The surface this binder covers is mostly helical, with nonpolar side chains set among polar ones, several glutamates and a stretch of loop alongside. It belongs to a DUF2383 domain-containing protein from a species of Fulvivirga.

The target sequence, possibly one domain of that protein: MTMNEEVMDALHSILKQTNNATRDYHKAAEAVGSLSLKIFLEDQIVQRSEFMSTLARQIEDSGIRSIHEGKVHSTWMDMNTAISLGSEAAIIRECIRGEKAARDEYEKLLKCDLSETGDAKKLLTDQLIRGRQVINRLEVMQTIK

The starting design, a 63-residue minibinder: MESLNELISRLASVIRSGRSSRRSFRDLLRAGERFVEEARRRGFSERDIAYIRYVKFSAFLSA

In silico complex, binder last:
Amino acid sequence: MTMNEEVMDALHSILKQTNNATRDYHKAAEAVGSLSLKIFLEDQIVQRSEFMSTLARQIEDSGIRSIHEGKVHSTWMDMNTAISLGSEAAIIRECIRGEKAARDEYEKLLKCDLSETGDAKKLLTDQLIRGRQVINRLEVMQTIK
Amino acid sequence: MESLNELISRLASVIRSGRSSRRSFRDLLRAGERFVEEARRRGFSERDIAYIRYVKFSAFLSA
């Protein structure tokens, strides 16, 4: 690995997880009956898609040629499994699990030296803060379910 | 008029073809974003646009 390979692996993991989150929020929004929860989940589809596009643009601006070499862990359980359990509480739990895993990856990446990646630190910090807000909202919803 | 599924198929094909022919990361991202811009012009919802982006990145990130 080159000296940037740790950063690239973490970026690839975050990109893969963010794209999976877009998919899984889409599935969850289709499955829930509660209008307020559906609206919240639909907002997350769009937000995660925007996170993904913003990260990809930053990677493009850094001149990075390829990001597919890293090993990627899916940190989201199969959302189909949560849906098949038949409760909105199960869906909310899976969203929390996935968001906390993503938070941990952002925090790990932000401990790396990002000076060579332009504005990546500011962008990743903003996305981490927004992700923490989503976790807080989901945990409130979990409490009242 | 082209449906969402037809647009998505064209997008995935463009990305996979570009990867096979060794197009740069920048070129592939821009090619995919043209489909997003087209979808906005045609009045697709923000949810549909997010799904178009999901398909773009899935094709791009596939092993």

Every structure and every gain or loss in binding here is computed, and none has been checked by experiment.

At the start, the binder's second helix sets F25 and L29 against the target's A56 to I67 stretch, while its R26 and R30 pair with target E60. The fourth helix supplies R47, A50, R53, Y54, F57, S58 and L61. Each mutant is made from, and compared with, the best sequence so far, called the working design.

E46K+R53K+A63Q is expected to help. Lysine keeps the arginine's hydrogen bond to target S53 but not its packing, while the new K46 and Q63 only graze target V46 and E69, respectively. Added positive charge may suit the acidic surface, though the contacts offer no clear explanation. All three substitutions enter the working design.

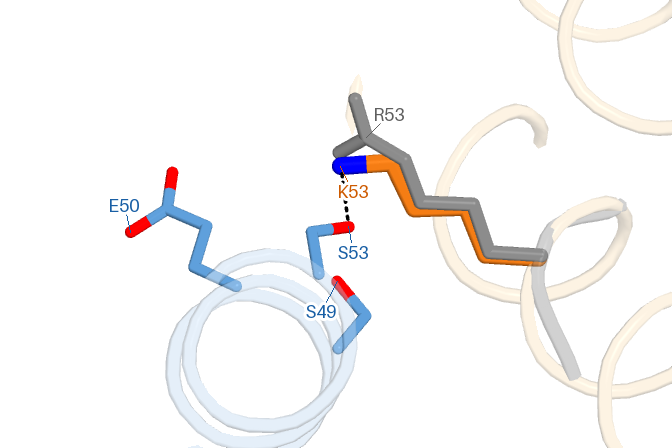
R53K beside target S49, E50 and S53, with the old side chain gray, the new one orange and the target's residues blue. Only one of the repeated predictions is pictured each time, with dashes for its possible hydrogen bonds; the discussion ignores those that don't recur across predictions.

R47T+K53G scores about level with the working design, which stays as it is. Threonine gives up salt bridges to target E30 and E42 but rests against E42 and I45, and glycine drops the hydrogen bond to target S53. These polar links appear dispensable, at least in this combination.

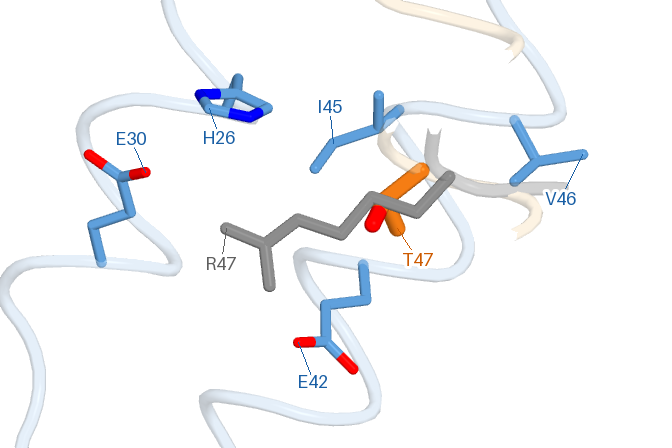
R47T with target H26, E30, E42, I45 and V46.

A50L+Y51S+S58L is a far poorer predicted binder. Beforehand, the binder's A50 sits against target I45, its Y51 against target H26, and its S58 hydrogen-bonds to target N19. The mutant cannot be placed reliably, so crowding by the two leucines is only a plausible guess.

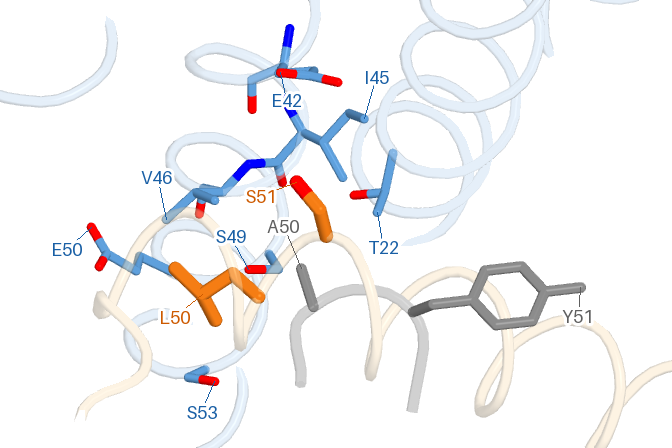
A50L+Y51S overlaid on the earlier design's pose, near target T22, I45, V46 and S49.

Y54W+F57V+F60T is expected to hurt badly. It replaces three rings that lie on the target: Y54 on N19, T22 and R23, F57 on M52, S53 and A56, and F60 on I67. No dependable complex emerges. Valine and threonine probably cover too little surface, and both favor helices less.

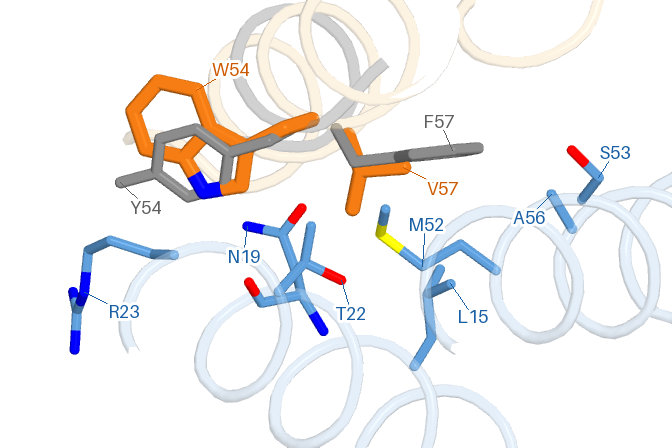
Y54W+F57V among target N19, T22, R23, M52, S53 and A56.

With A50S+S58L, the design is much less likely to bind, by the model, and its position becomes uncertain. Serine brings a hydroxyl to a nonpolar contact with target I45, and leucine cannot hydrogen-bond to target N19. S58L now features in two large drops, making it a suspect, although it has company in both.

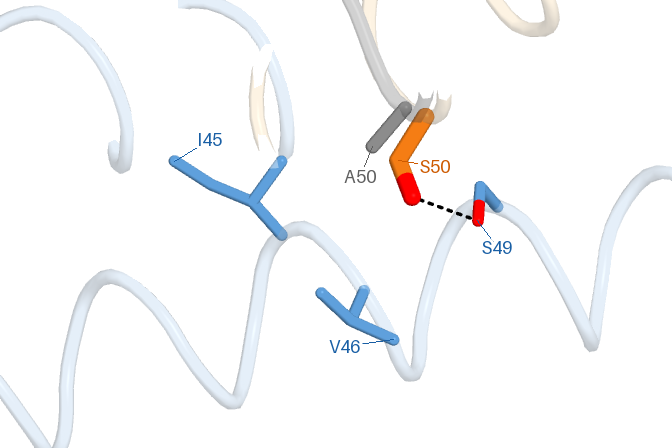
A50S next to target I45, V46 and S49.

F25L+K46R+K53M scores far below the working design, with no trustworthy binding geometry. The binder loses the F25 ring that lies against target I59, R65 and I67, along with the lysine that bonds to target S53. Either loss could matter more than the change at binder position 46, which hardly reaches the target.

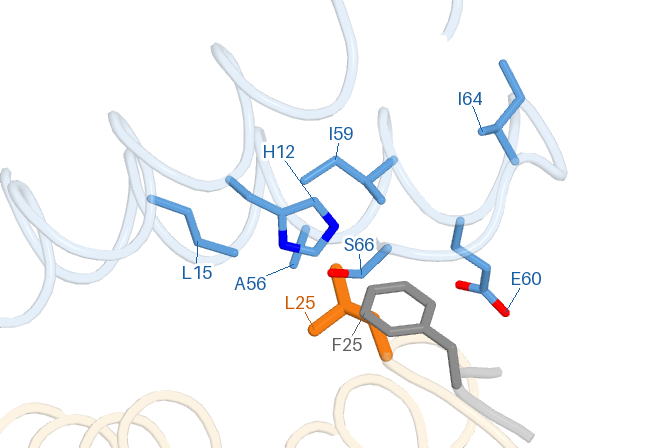
F25L with target A56, I59, E60, I64 and S66.

F25W+L29A+F57Y is predicted to be harmless but no improvement, and is not kept. Tryptophan shifts onto target I64, alanine no longer reaches target A56, and binder R26 loses its hold on target E60. Tyrosine stays against target M52 and A56 and adds a hydrogen bond to S53, so gains and losses may cancel.

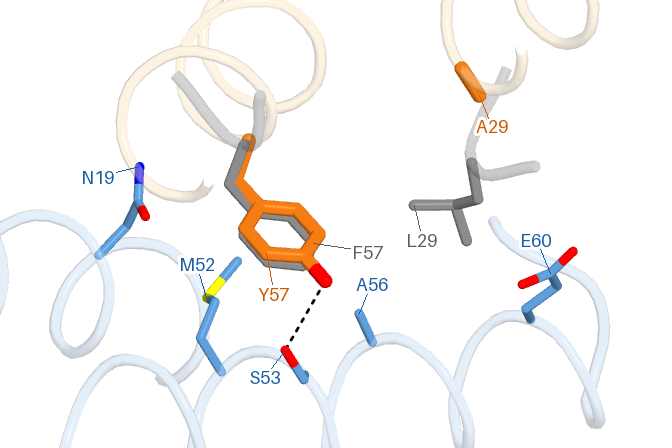
F57Y+L29A facing target M52, S53, A56 and E60.

R26D+L29G+F57Y also scores about the same, leaving the working design unchanged. Reversing the charge at binder position 26 trades a salt bridge with target E60 for one with target R65, so either charge can find a partner here. Glycine loses the contact with target A56, while tyrosine again bonds to target S53.

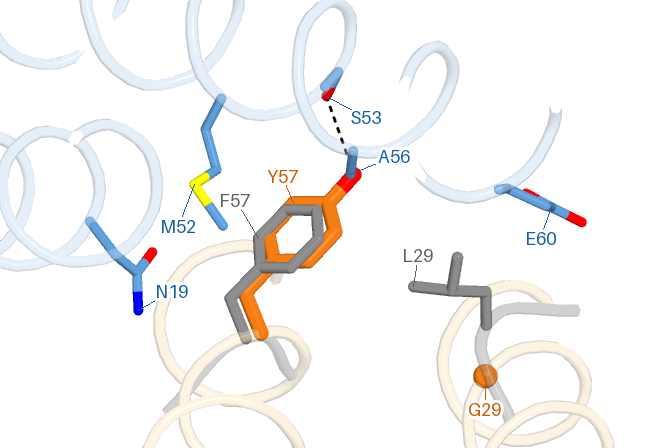
F57Y+L29G facing target M52, S53, A56 and E60.

R26H+R30Y+L61M is predicted to be harmful. Both salt bridges to target E60 disappear: histidine still touches it and forms a hydrogen bond, but tyrosine finds no lasting partner. Methionine keeps leucine's contacts with target L15 and K16 and adds N19, which makes the lost charge pairing the likelier cause.

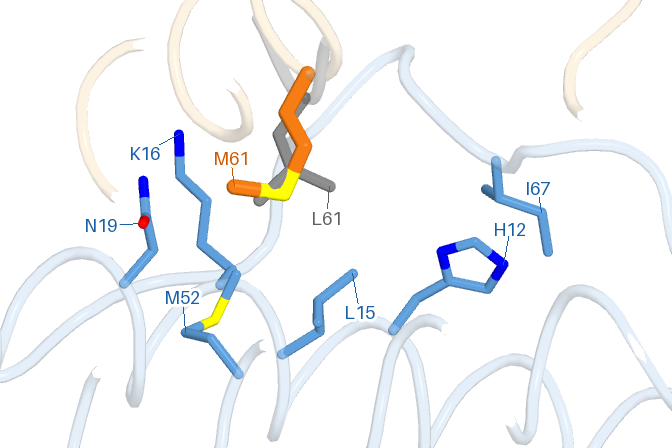
L61M near target L15, K16, N19 and M52.

K46F+R47Q+L61Y makes a much poorer predicted binder that settles into no clear placement. Glutamine cannot form the salt bridges to target E30 and E42, but their loss was tolerated earlier. Suspicion therefore falls more on the new rings, one beside target V46 and the other where leucine fits against target L15 and K16.

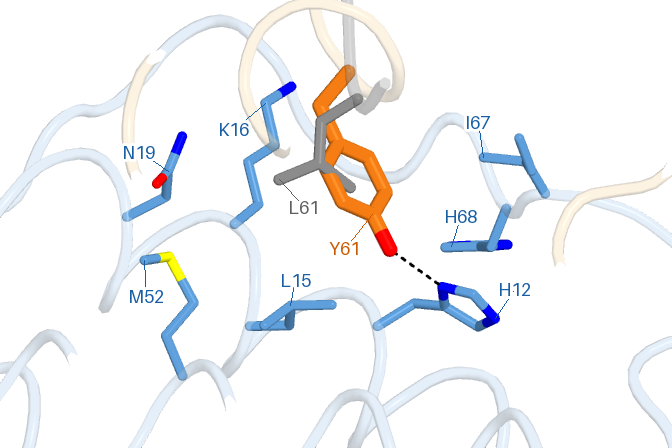
L61Y near target H12, L15, K16, N19 and I67.

R42Q+K53V is expected to hurt severely, and leaves no reliable complex to inspect. Binder R42 has no regular target partner, and the bond from K53 to target S53 was expendable in the glycine mutant. Lost contacts thus explain little, though a branched valine may sit awkwardly in this helix.

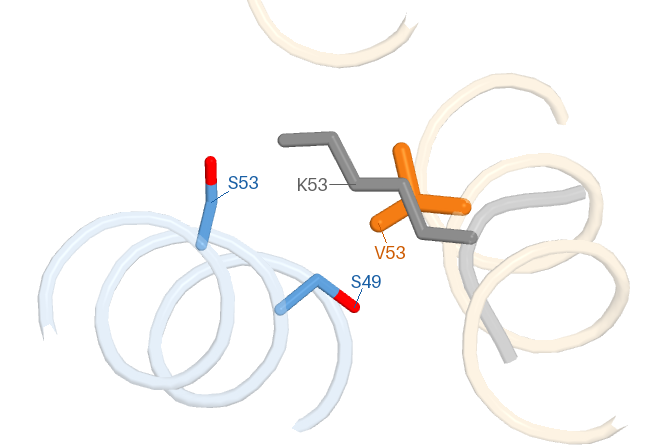
K53V opposite target S49 and S53.

By the model, S21A+Y51D+Y54F is far less likely to bind, and its orientation is unresolved. Binder S21 makes no stable contact to begin with. Aspartate replaces a ring resting on target H26 with a short, charged group, and phenylalanine removes a hydroxyl from the ring covering target N19, T22 and R23. Their effects cannot be separated.

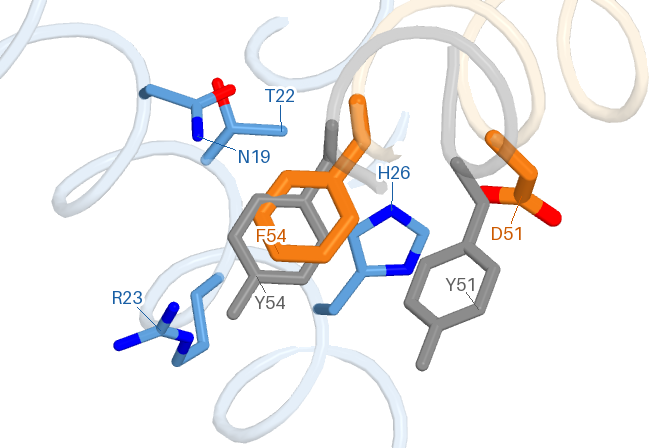
Y54F+Y51D with target N19, T22, R23 and H26.

R26Y+R30Q+Y54R scores far below the working design. It removes both arginines that pair with target E60 and swaps the ring lying on target R23 for a positive charge. Lost attraction and new repulsion would fit the result, but the mutant's placement is too uncertain to confirm either.

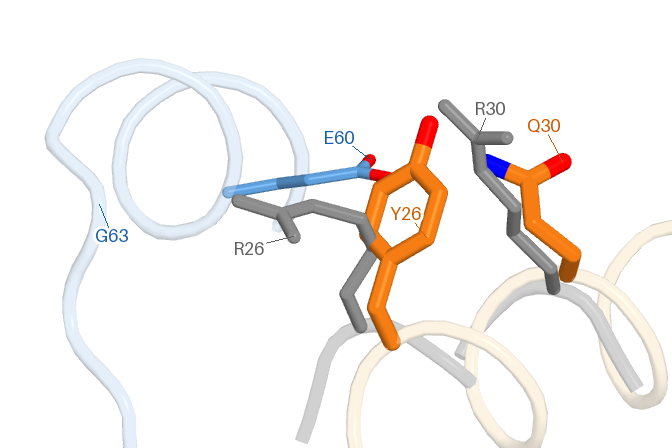
R26Y+R30Q overlaid on the earlier design's pose, beside target E60 and G63.

F25L+K53R+F57Q is predicted to be very harmful, yielding no convincing complex. Arginine merely restores the starting residue opposite target S53. The likelier trouble is the removal of two phenylalanines, one from target I59 and I67, the other from target M52 and A56, where polar glutamine is a poor chemical match.

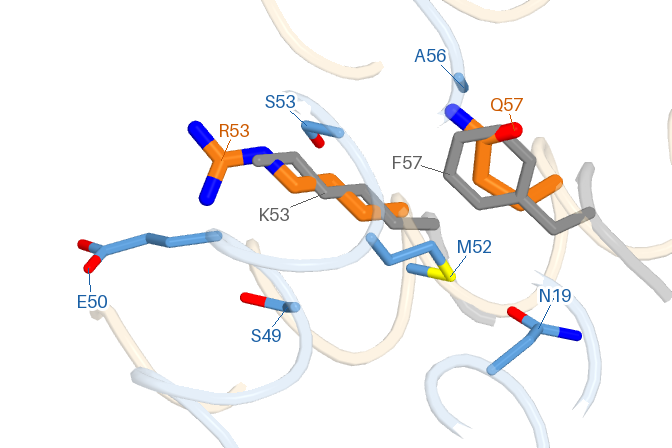
F57Q+K53R against target S49, E50, M52, S53 and A56.

K53R+Y54I+S58T is a poorer predicted binder. Arginine adds packing on target S49 and S53, and threonine hydrogen-bonds to both target N19 and R23. Isoleucine still touches target T22 and R23 but loses tyrosine's packing and backbone hydrogen bond with N19, which may outweigh those additions.

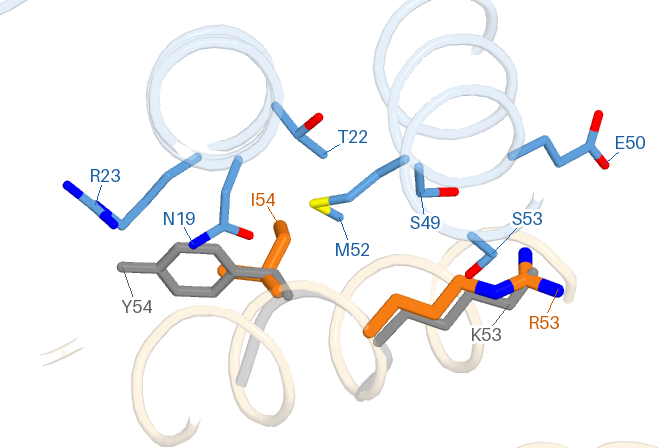
Y54I+K53R with target N19, T22, R23, S49 and S53.

L28R+F57Y is expected to help greatly, and becomes the working design. Neither residue at binder position 28 holds a target contact, and Y57 covers target M52 and A56, this time without bonding to S53. Binder Y51 leaves target H26, but the second helix gains ground: its F25, L29 and R30 now press on target I64, I59 and E60, respectively. Better seating of that helix may explain the gain, though neither substitution can claim it alone.

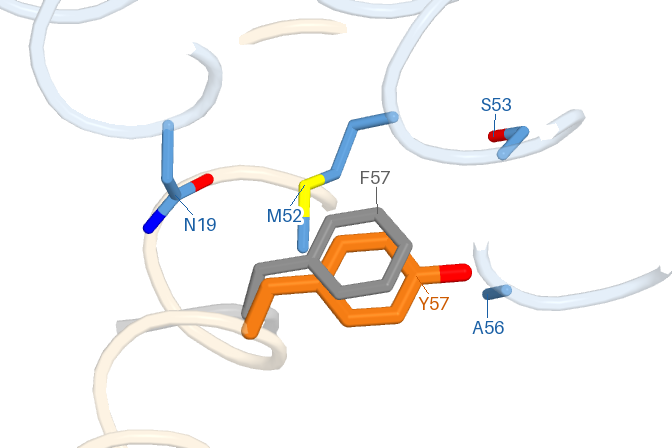
F57Y beside target N19, M52, S53 and A56.

L7I+Y57F+S58T is predicted to make little difference and is not carried forward. Phenylalanine covers target M52 and A56 as tyrosine does, threonine preserves the bond to target N19, and binder position 7 stays out of contact. The Y57 hydroxyl seems unnecessary in this setting.

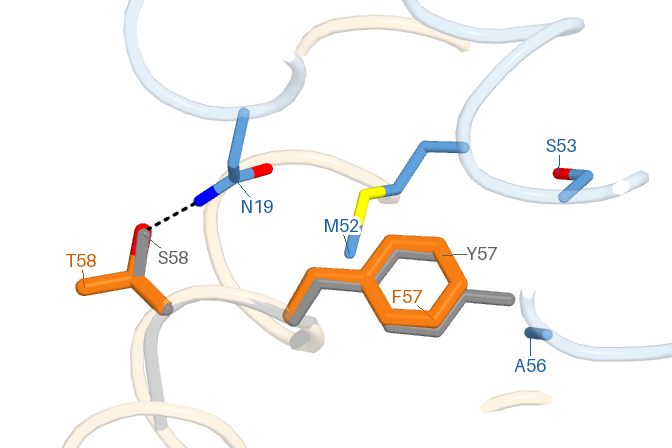
Y57F+S58T with target N19, M52, S53 and A56.

S3T+Y57F+S58T scores far below the working design. Binder F57 and T58 still meet target M52, A56 and N19. Despite some added contacts along the fourth helix, binder F25 loses target I64, and binder L29 loses target A56 and I59. That again points to the seating of the second helix. Binder position 3 is out of contact before and after, so why this mutant differs so sharply from the previous one is unexplained.

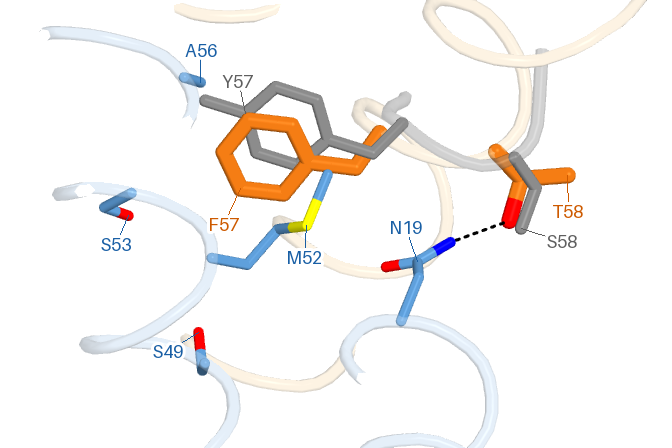
Y57F+S58T with target N19, S49, M52, S53 and A56.

The best design overall carries L28R+E46K+R53K+F57Y+A63Q. It is a far better predicted binder than the start, with a confidently modelled interface.

Its sequence: MESLNELISRLASVIRSGRSSRRSFRDRLRAGERFVEEARRRGFSKRDIAYIKYVKYSAFLSQ

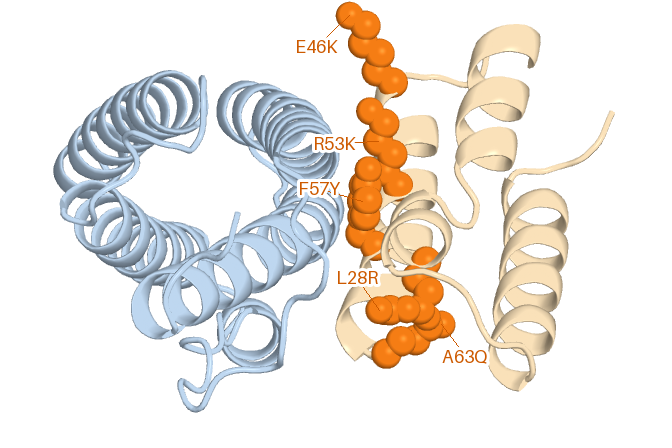
The final complex, with the target pale blue, the binder pale orange and side chains that differ from the start as orange spheres.

Against this target, the predictions favor keeping both binder helices engaged. On the second, that means an aromatic residue at 25 for target I59 and the I64 to I67 loop, leucine at 29 against target A56 and I59, and arginines at 26 and 30 for target E60. Binder R28, which arrives together with Y57, is worth keeping despite having no direct partner.

On the fourth helix, they favor tyrosine at 54 over target N19 and R23, tyrosine or sometimes phenylalanine at 57 over target M52 and A56, a small hydroxyl side chain at 58 for target N19, and leucine at 61 by target L15. The binder's R47 and K53 end up paired with target glutamates, though an earlier design tolerates losing both.

The substitutions to avoid, all judged in combinations, are those that remove the rings at binder positions 25, 51, 54 or 57, put leucine at 58 or tyrosine at 61, or strip both arginines from target E60 at once.